Substitutions in a nanobody against a putative tail fiber protein

The target was a putative tail fiber protein from Actinomycetes.

Target sequence: MTTITQNVGRGDILLHRGVSERVGVQWTQDAGDGQGYRPVDMDGWTGVFRMSGPLGDVWFETDDVSLDSRGVAAVMLAPGTFDGDEWAGRTDGEWRLTARNPLSGGVELLGWGHYHLEL

Starting nanobody, numbered sequentially along the chain: QVQLVESGGGLVQPGGSLRLSCAASGFTFDFLIVAWFRQAPGKEREGVSWLNEGVIVETYVDSVKDRFTISRHNANNTVYLQMNMLKPEDTAIYYCAAVREFPYSRSESAFDYWGQGTQVTVSS

Predicted complex (target, then binder):
Amino acid sequence: MTTITQNVGRGDILLHRGVSERVGVQWTQDAGDGQGYRPVDMDGWTGVFRMSGPLGDVWFETDDVSLDSRGVAAVMLAPGTFDGDEWAGRTDGEWRLTARNPLSGGVELLGWGHYHLEL
Amino acid sequence: QVQLVESGGGLVQPGGSLRLSCAASGFTFDFLIVAWFRQAPGKEREGVSWLNEGVIVETYVDSVKDRFTISRHNANNTVYLQMNMLKPEDTAIYYCAAVREFPYSRSESAFDYWGQGTQVTVSS
């Protein structure tokens, strides 16, 4: 029996308004074969990046997530992402990045944490 | 005490490329954010790019977007700034800066650790 352990990208992030930002995680697993953690091949997977407010309300969500064979899942936040009036007072919350395996349909949590959006 | 050391500066023609490196003296590179700042002659020092440790967040000012890339290489605990399509306006002393505590700003006052700088000169 091989036990698989995973390295989820947990972390708090500082984001900015009016600039380009790439947010990403590299997902790795230890297959228990003595080779340590290796990137998970996510070519063909789909992903969702989500930002919630402090009470859990979804404030931003996108499925425009790149996922590759080196285990990197990333989203590009355009300069205008936070330009809406609803963002004027929004500074803190939680982020999550999930990915769906197209073969199994399973959803994996790749990363999560707190965000602070600099005014 | 931890010291940051920049390298890779030099003289290059317009359109050329350079790769700057930032390494820490000591046994670990455990900063939360590492950034590149630059100071051109007669100007105030300005932030150019920022990289979050652990979770990848790469931030670029508009003047360098699509030309500069910030990256981290885990194997040697080094942060790089790849600078492509260099222009004379990129001429400056480039500084690596870092902070261990979560900052609520990316201005230079939020950064506790600084290198001595490396000169980048872009001229024909």

Every structure and binding outcome described here was computed, not measured.

Step 1. Y104S replaced a tyrosine in the binder's CDR3 loop that rested against target H116. With this substitution, predicted affinity slipped, and the starting design remained the reference, the best design so far. The variant could not be placed reliably on the target, perhaps because serine was too short to cover the histidine.

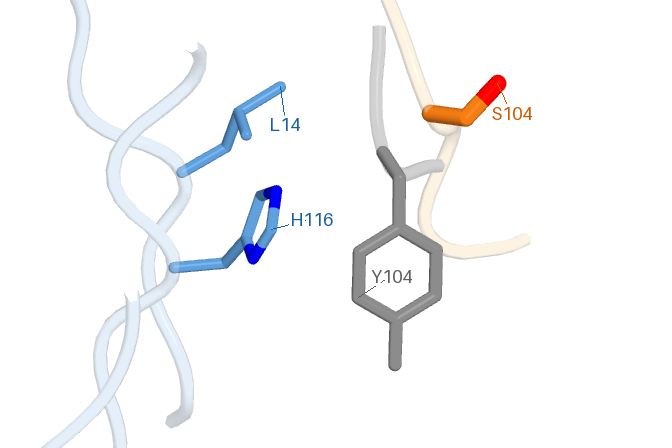
Y104S near target L14 and H116, with the old side chain gray, the new one orange and target residues blue. Throughout, dashed lines are the polar contacts of just the one model drawn; some don't hold up in repeat predictions, and the text doesn't count them.

Step 2. V57R in CDR2 was paired with F102V in CDR3. V57 had touched target I13 and V23, and F102 had lain across target D12, I13, L14 and H116. The variant was a weaker predicted binder than the reference and was dropped. Its position was uncertain, and either a charge among nonpolar residues or the missing ring could have been responsible.

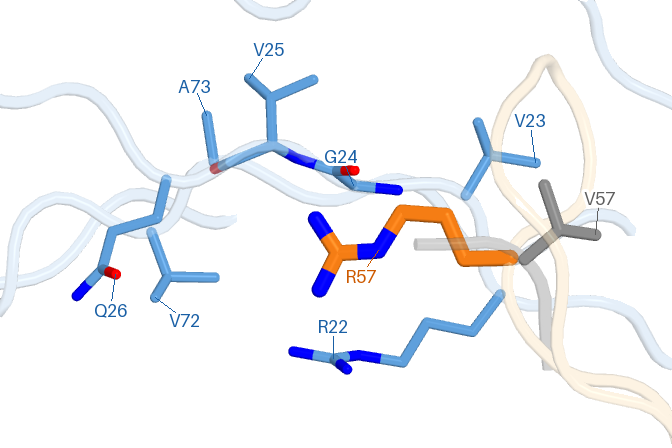
V57R laid onto the earlier design's pose, near target R22, V23, G24 and V25.

Step 3. E58I changed a CDR2 glutamate that met target R22 through packing, a backbone hydrogen bond and a salt bridge. Binding was expected to be poorer, so E58 stayed. No dependable arrangement emerged, possibly because isoleucine could not complement the arginine's charge.

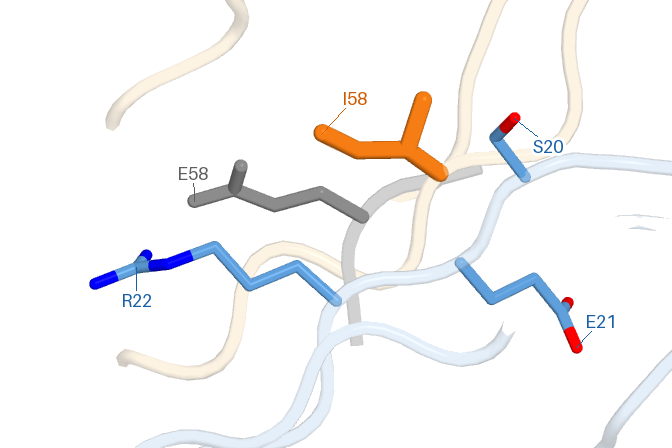
E58I laid onto the earlier design's pose, beside target S20, E21 and R22.

Step 4. V55T altered a CDR2 valine nestled against target G11, I13 and W95. Modelled affinity fell, and valine was retained. The new contacts were unresolved, but threonine resembles valine in shape, which suggested that its hydroxyl was unwelcome on this nonpolar patch.

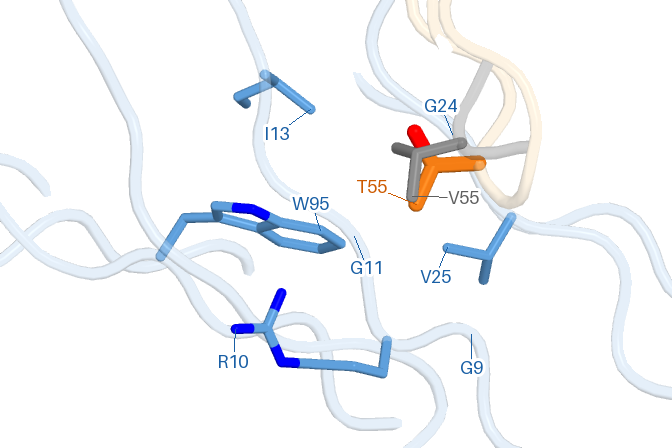
V55T with target residues including G11, I13 and W95.

Step 5. F102Y added a hydroxyl to the binder ring that covered target D12, I13, L14 and H116. This made a weaker predicted binder, which was set aside. Its placement was unclear; the hydroxyl may have lacked room or a hydrogen-bonding partner.

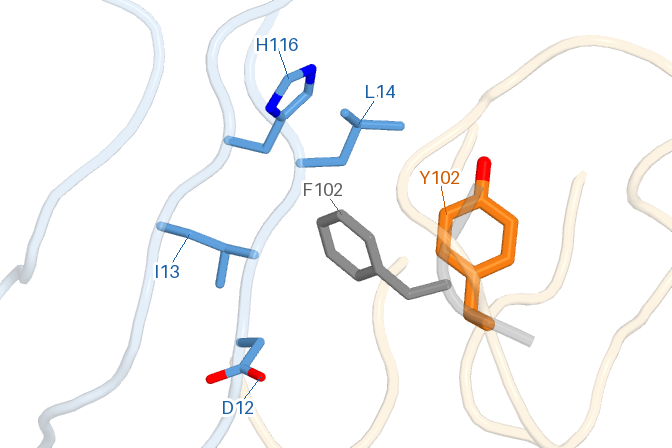
F102Y beside target D12, I13, L14 and H116.

Step 6. F102V, now alone, removed that same ring from target D12, I13, L14 and H116. Binding was predicted to be poorer, and the reference stood. The variant had no trustworthy pose, but valine probably could not span the surface that phenylalanine had covered.

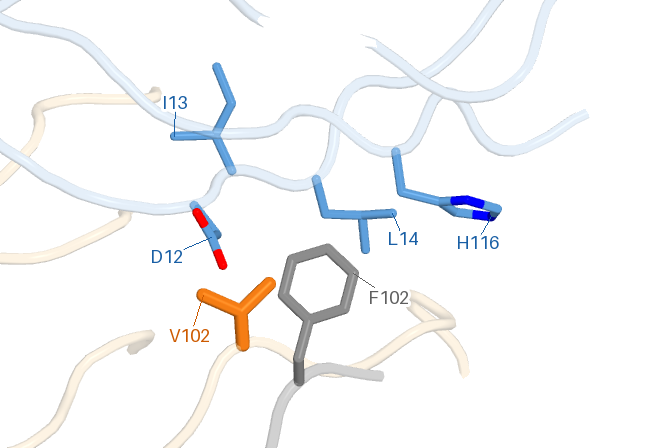
F102V beside target D12, I13, L14 and H116.

Step 7. N52E replaced a CDR2 asparagine that hydrogen-bonded to the backbone of target D12. Predicted affinity climbed, and the variant became the reference. E52 bonded instead to the backbone of target L14 and leaned on that residue, while binder I33 lost its contact with L14. The longer side chain seemed to reach a better anchoring point.

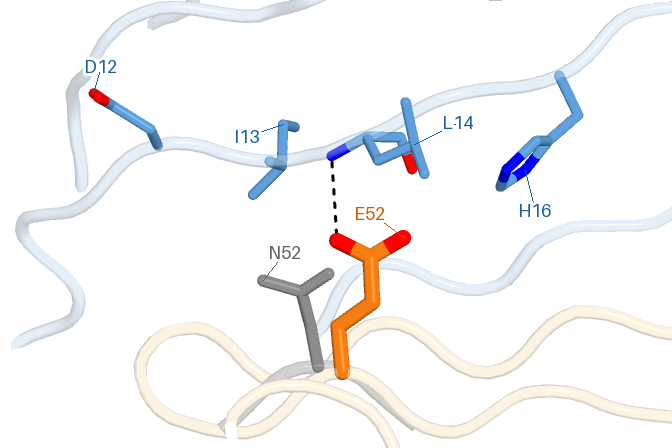
N52E with target D12, I13, L14 and H16.

Step 8. S105Y enlarged a CDR3 serine that hydrogen-bonded to target E118. The variant was modelled as a weaker binder than the new reference and was discarded. Its binding geometry was unsettled, though tyrosine plausibly held its hydroxyl too far out to preserve the bond.

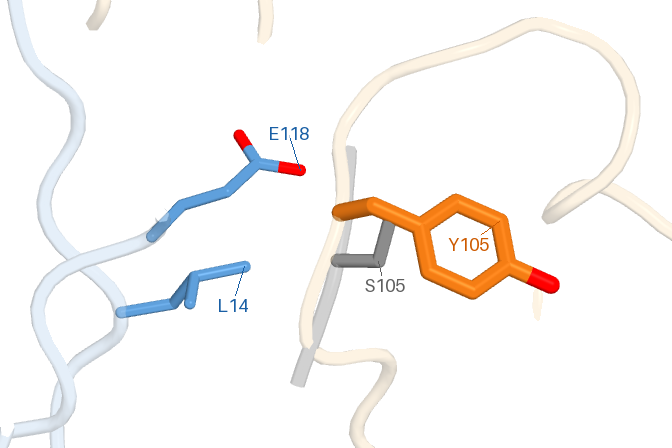
S105Y near target L14 and E118.

Step 9. P103A changed a CDR3 proline that only grazed target L14. Binding was expected to be far poorer, so proline stayed. The variant could not be positioned with confidence. So slight a contact did not explain the loss; proline's rigidity may have held the loop in shape.

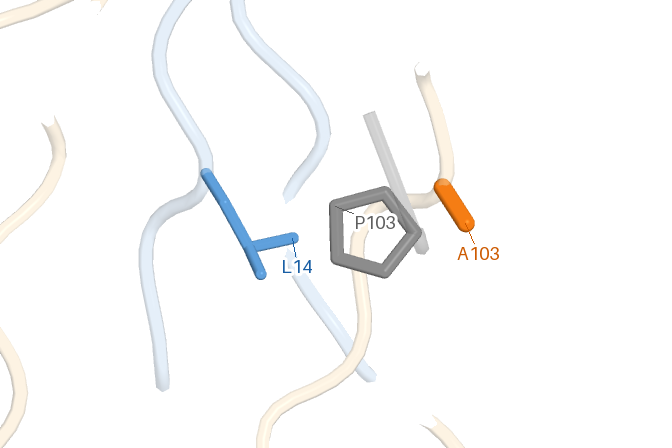
P103A laid onto the earlier design's pose, near target L14.

Step 10. F102Y was tried again, now in the design carrying E52, where the ring still met target D12, I13, L14 and H116. Predicted affinity dropped sharply, and F102 was kept. Again no reliable complex emerged, suggesting that the hydroxyl fitted badly in either background.

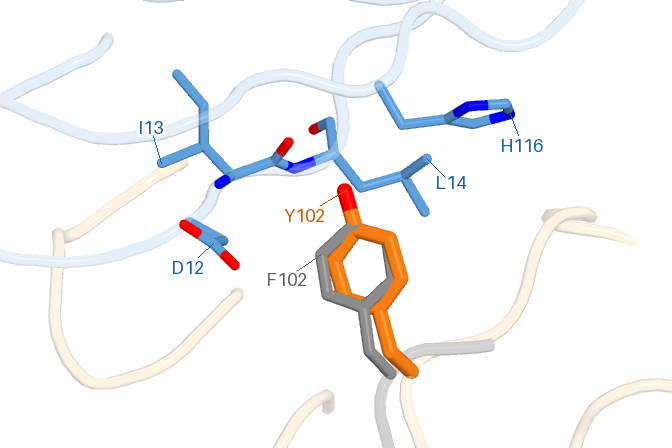
F102Y with target D12, I13, L14 and H116.

Step 11. R106K exchanged a CDR3 arginine that touched target H16 and held target E118 by a salt bridge and a backbone hydrogen bond. The variant was a stronger predicted binder and became the reference. K106 kept the H16 contact and backbone bond, but its salt bridge went to target E21. It also lay against target L14 and hydrogen-bonded to its backbone. Elsewhere, binder V55 and P103 settled against target R10 and L14, respectively. Lysine's compact charged tip probably fitted where arginine's broad one could not.

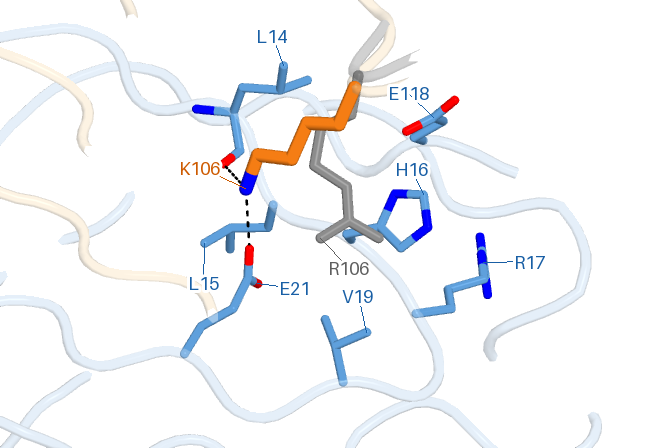
R106K with target residues including L14, H16, E21 and E118.

Step 12. G54E in CDR2 came together with Y104R in CDR3. G54 had made no lasting contact, while Y104 had rested on target H116. Binding was predicted to be better, and both entered the reference. E54 touched target G11 and hydrogen-bonded to the backbone of target D12. R104 stayed against H116, added side-chain and backbone hydrogen bonds with it, and formed a salt bridge with target D92. Binder V55, F102 and P103 lost their packing against target R10, H116 and L14, respectively. The new polar links apparently outweighed those losses, although neither substitution could be credited alone.

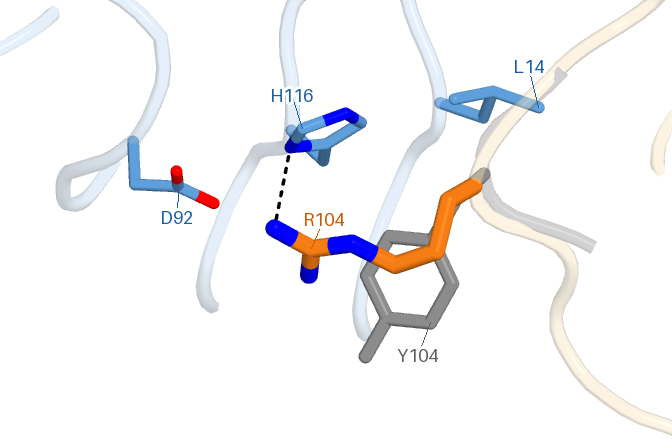
Y104R near target L14, D92 and H116.

Step 13. V55L lengthened the binder valine seated against target G11, I13 and W95. Computed affinity fell steeply, and the reference was unchanged. L55 kept G11 and W95 and reached target G9, but lost I13, while binder I56 gained packing against target G24. Alongside V55T, this suggested that the site needed valine's shape as well as its nonpolar character.

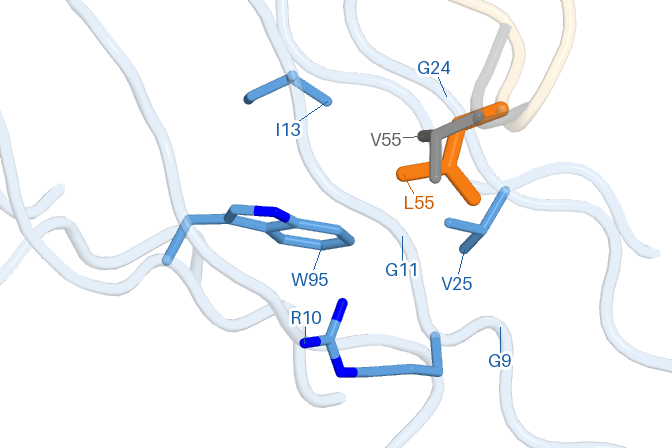
V55L with target residues including G9, G11, I13 and W95.

Step 14. F102P replaced the binder phenylalanine, which at this point touched target D12, I13 and L14. The result was a much weaker predicted binder and was not kept. Proline made no persistent target contact, so the lost packing was a likely cause, perhaps compounded by a change in loop shape.

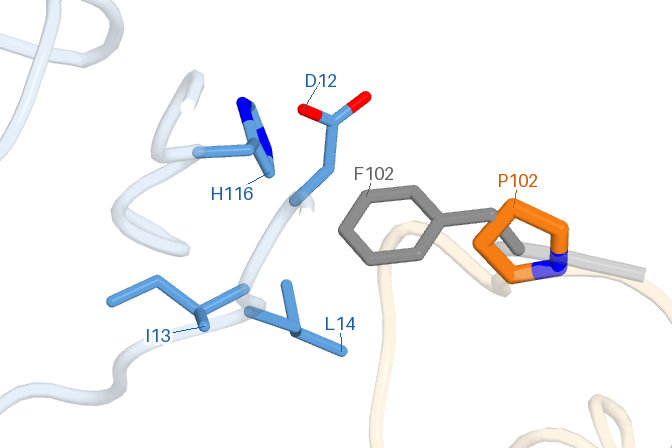
F102P beside target D12, I13, L14 and H116.

Step 15. E53Q neutralized a CDR2 glutamate that had no stable contact with the target. Binding was expected to be better, and the substitution joined the reference. Q53 made no stable contact either, although binder F102 regained target H116. Direct contacts at position 53 did not explain the gain; removing a charge between binder E52 and E54 may have eased repulsion.

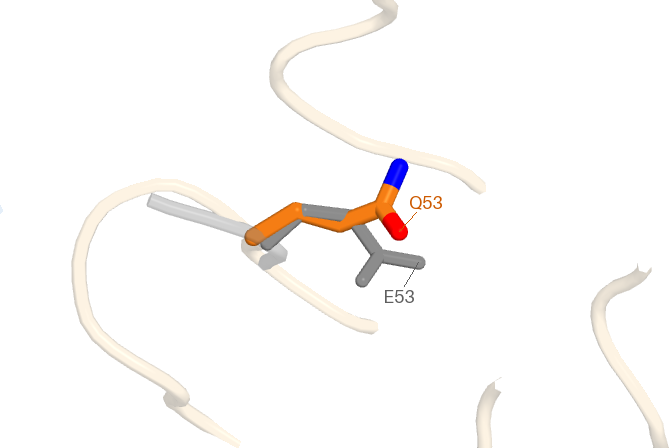
E53Q, with no target residue close enough to be drawn.

Step 16. E58S and K106D were made together. Binder E58 had paired with target R22, while K106 had formed a salt bridge with target E21 and contacted target L14, H16 and E118. Predicted affinity plunged, and neither substitution was kept. No credible pose was found. Serine could not maintain a salt bridge, and aspartate may have been repelled by the target's glutamates, but their effects could not be separated.

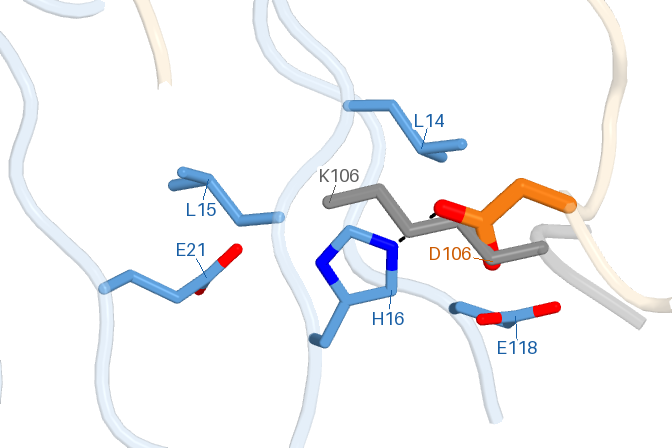
K106D near target L14, L15, H16, E21 and E118.

Step 17. E58M put an uncharged side chain in place of the binder glutamate paired with target R22. The variant was a far weaker predicted binder, so E58 stayed. M58 preserved both the packing and the backbone hydrogen bond, pointing to the missing salt bridge as the likely cause, consistent with E58I.

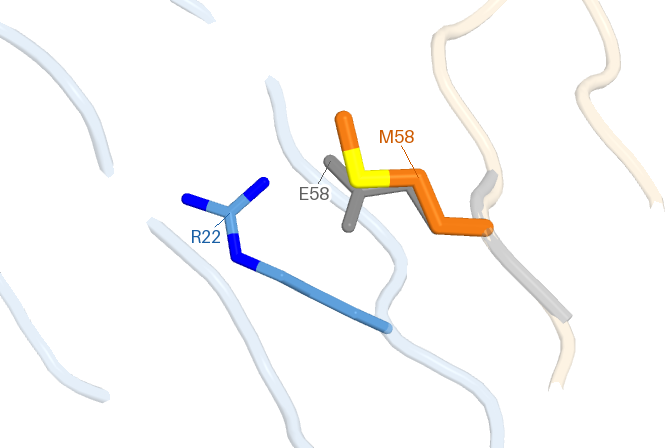
E58M beside target R22.

The best design was the reference reached in step 15, carrying N52E, E53Q, G54E, Y104R and R106K. It was predicted to bind far better than the starting nanobody, and its interface was modelled with confidence.

Final sequence: QVQLVESGGGLVQPGGSLRLSCAASGFTFDFLIVAWFRQAPGKEREGVSWLEQEVIVETYVDSVKDRFTISRHNANNTVYLQMNMLKPEDTAIYYCAAVREFPRSKSESAFDYWGQGTQVTVSS

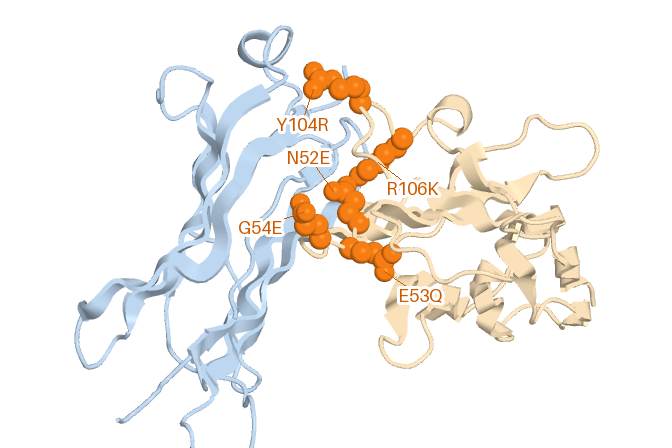
The whole final complex, with the target pale blue, the binder pale orange and side chains that differ from the start as orange spheres.

The predictions favored a binder that laid CDR2 and the adjoining framework along a target strand, with binder I56, E58 and Y60 bonding backbone to backbone with target G24, R22 and S20. Nonpolar contact came from binder V55, V57 and F102 around target I13, with valine preferred at 55 and phenylalanine at 102.

Around that core, they favored well-placed charges: glutamate at 58 for target R22, glutamate at 52 for the backbone of target L14, and lysine at 106 for target E21, where it may also have offset the like charge of nearby binder E52. Glutamate at 54 and arginine at 104, reaching target D12 and D92, were supported only as a pair. Neutral glutamine suited 53, proline suited 103, and serine at 105 supplied a hydrogen bond to target E118.

The predictions argued against removing the negative charge at 58, making 55 larger or polar, removing or hydroxylating the ring at 102, trading proline for alanine at 103, shrinking 104 to serine, or putting a bulky ring at 105.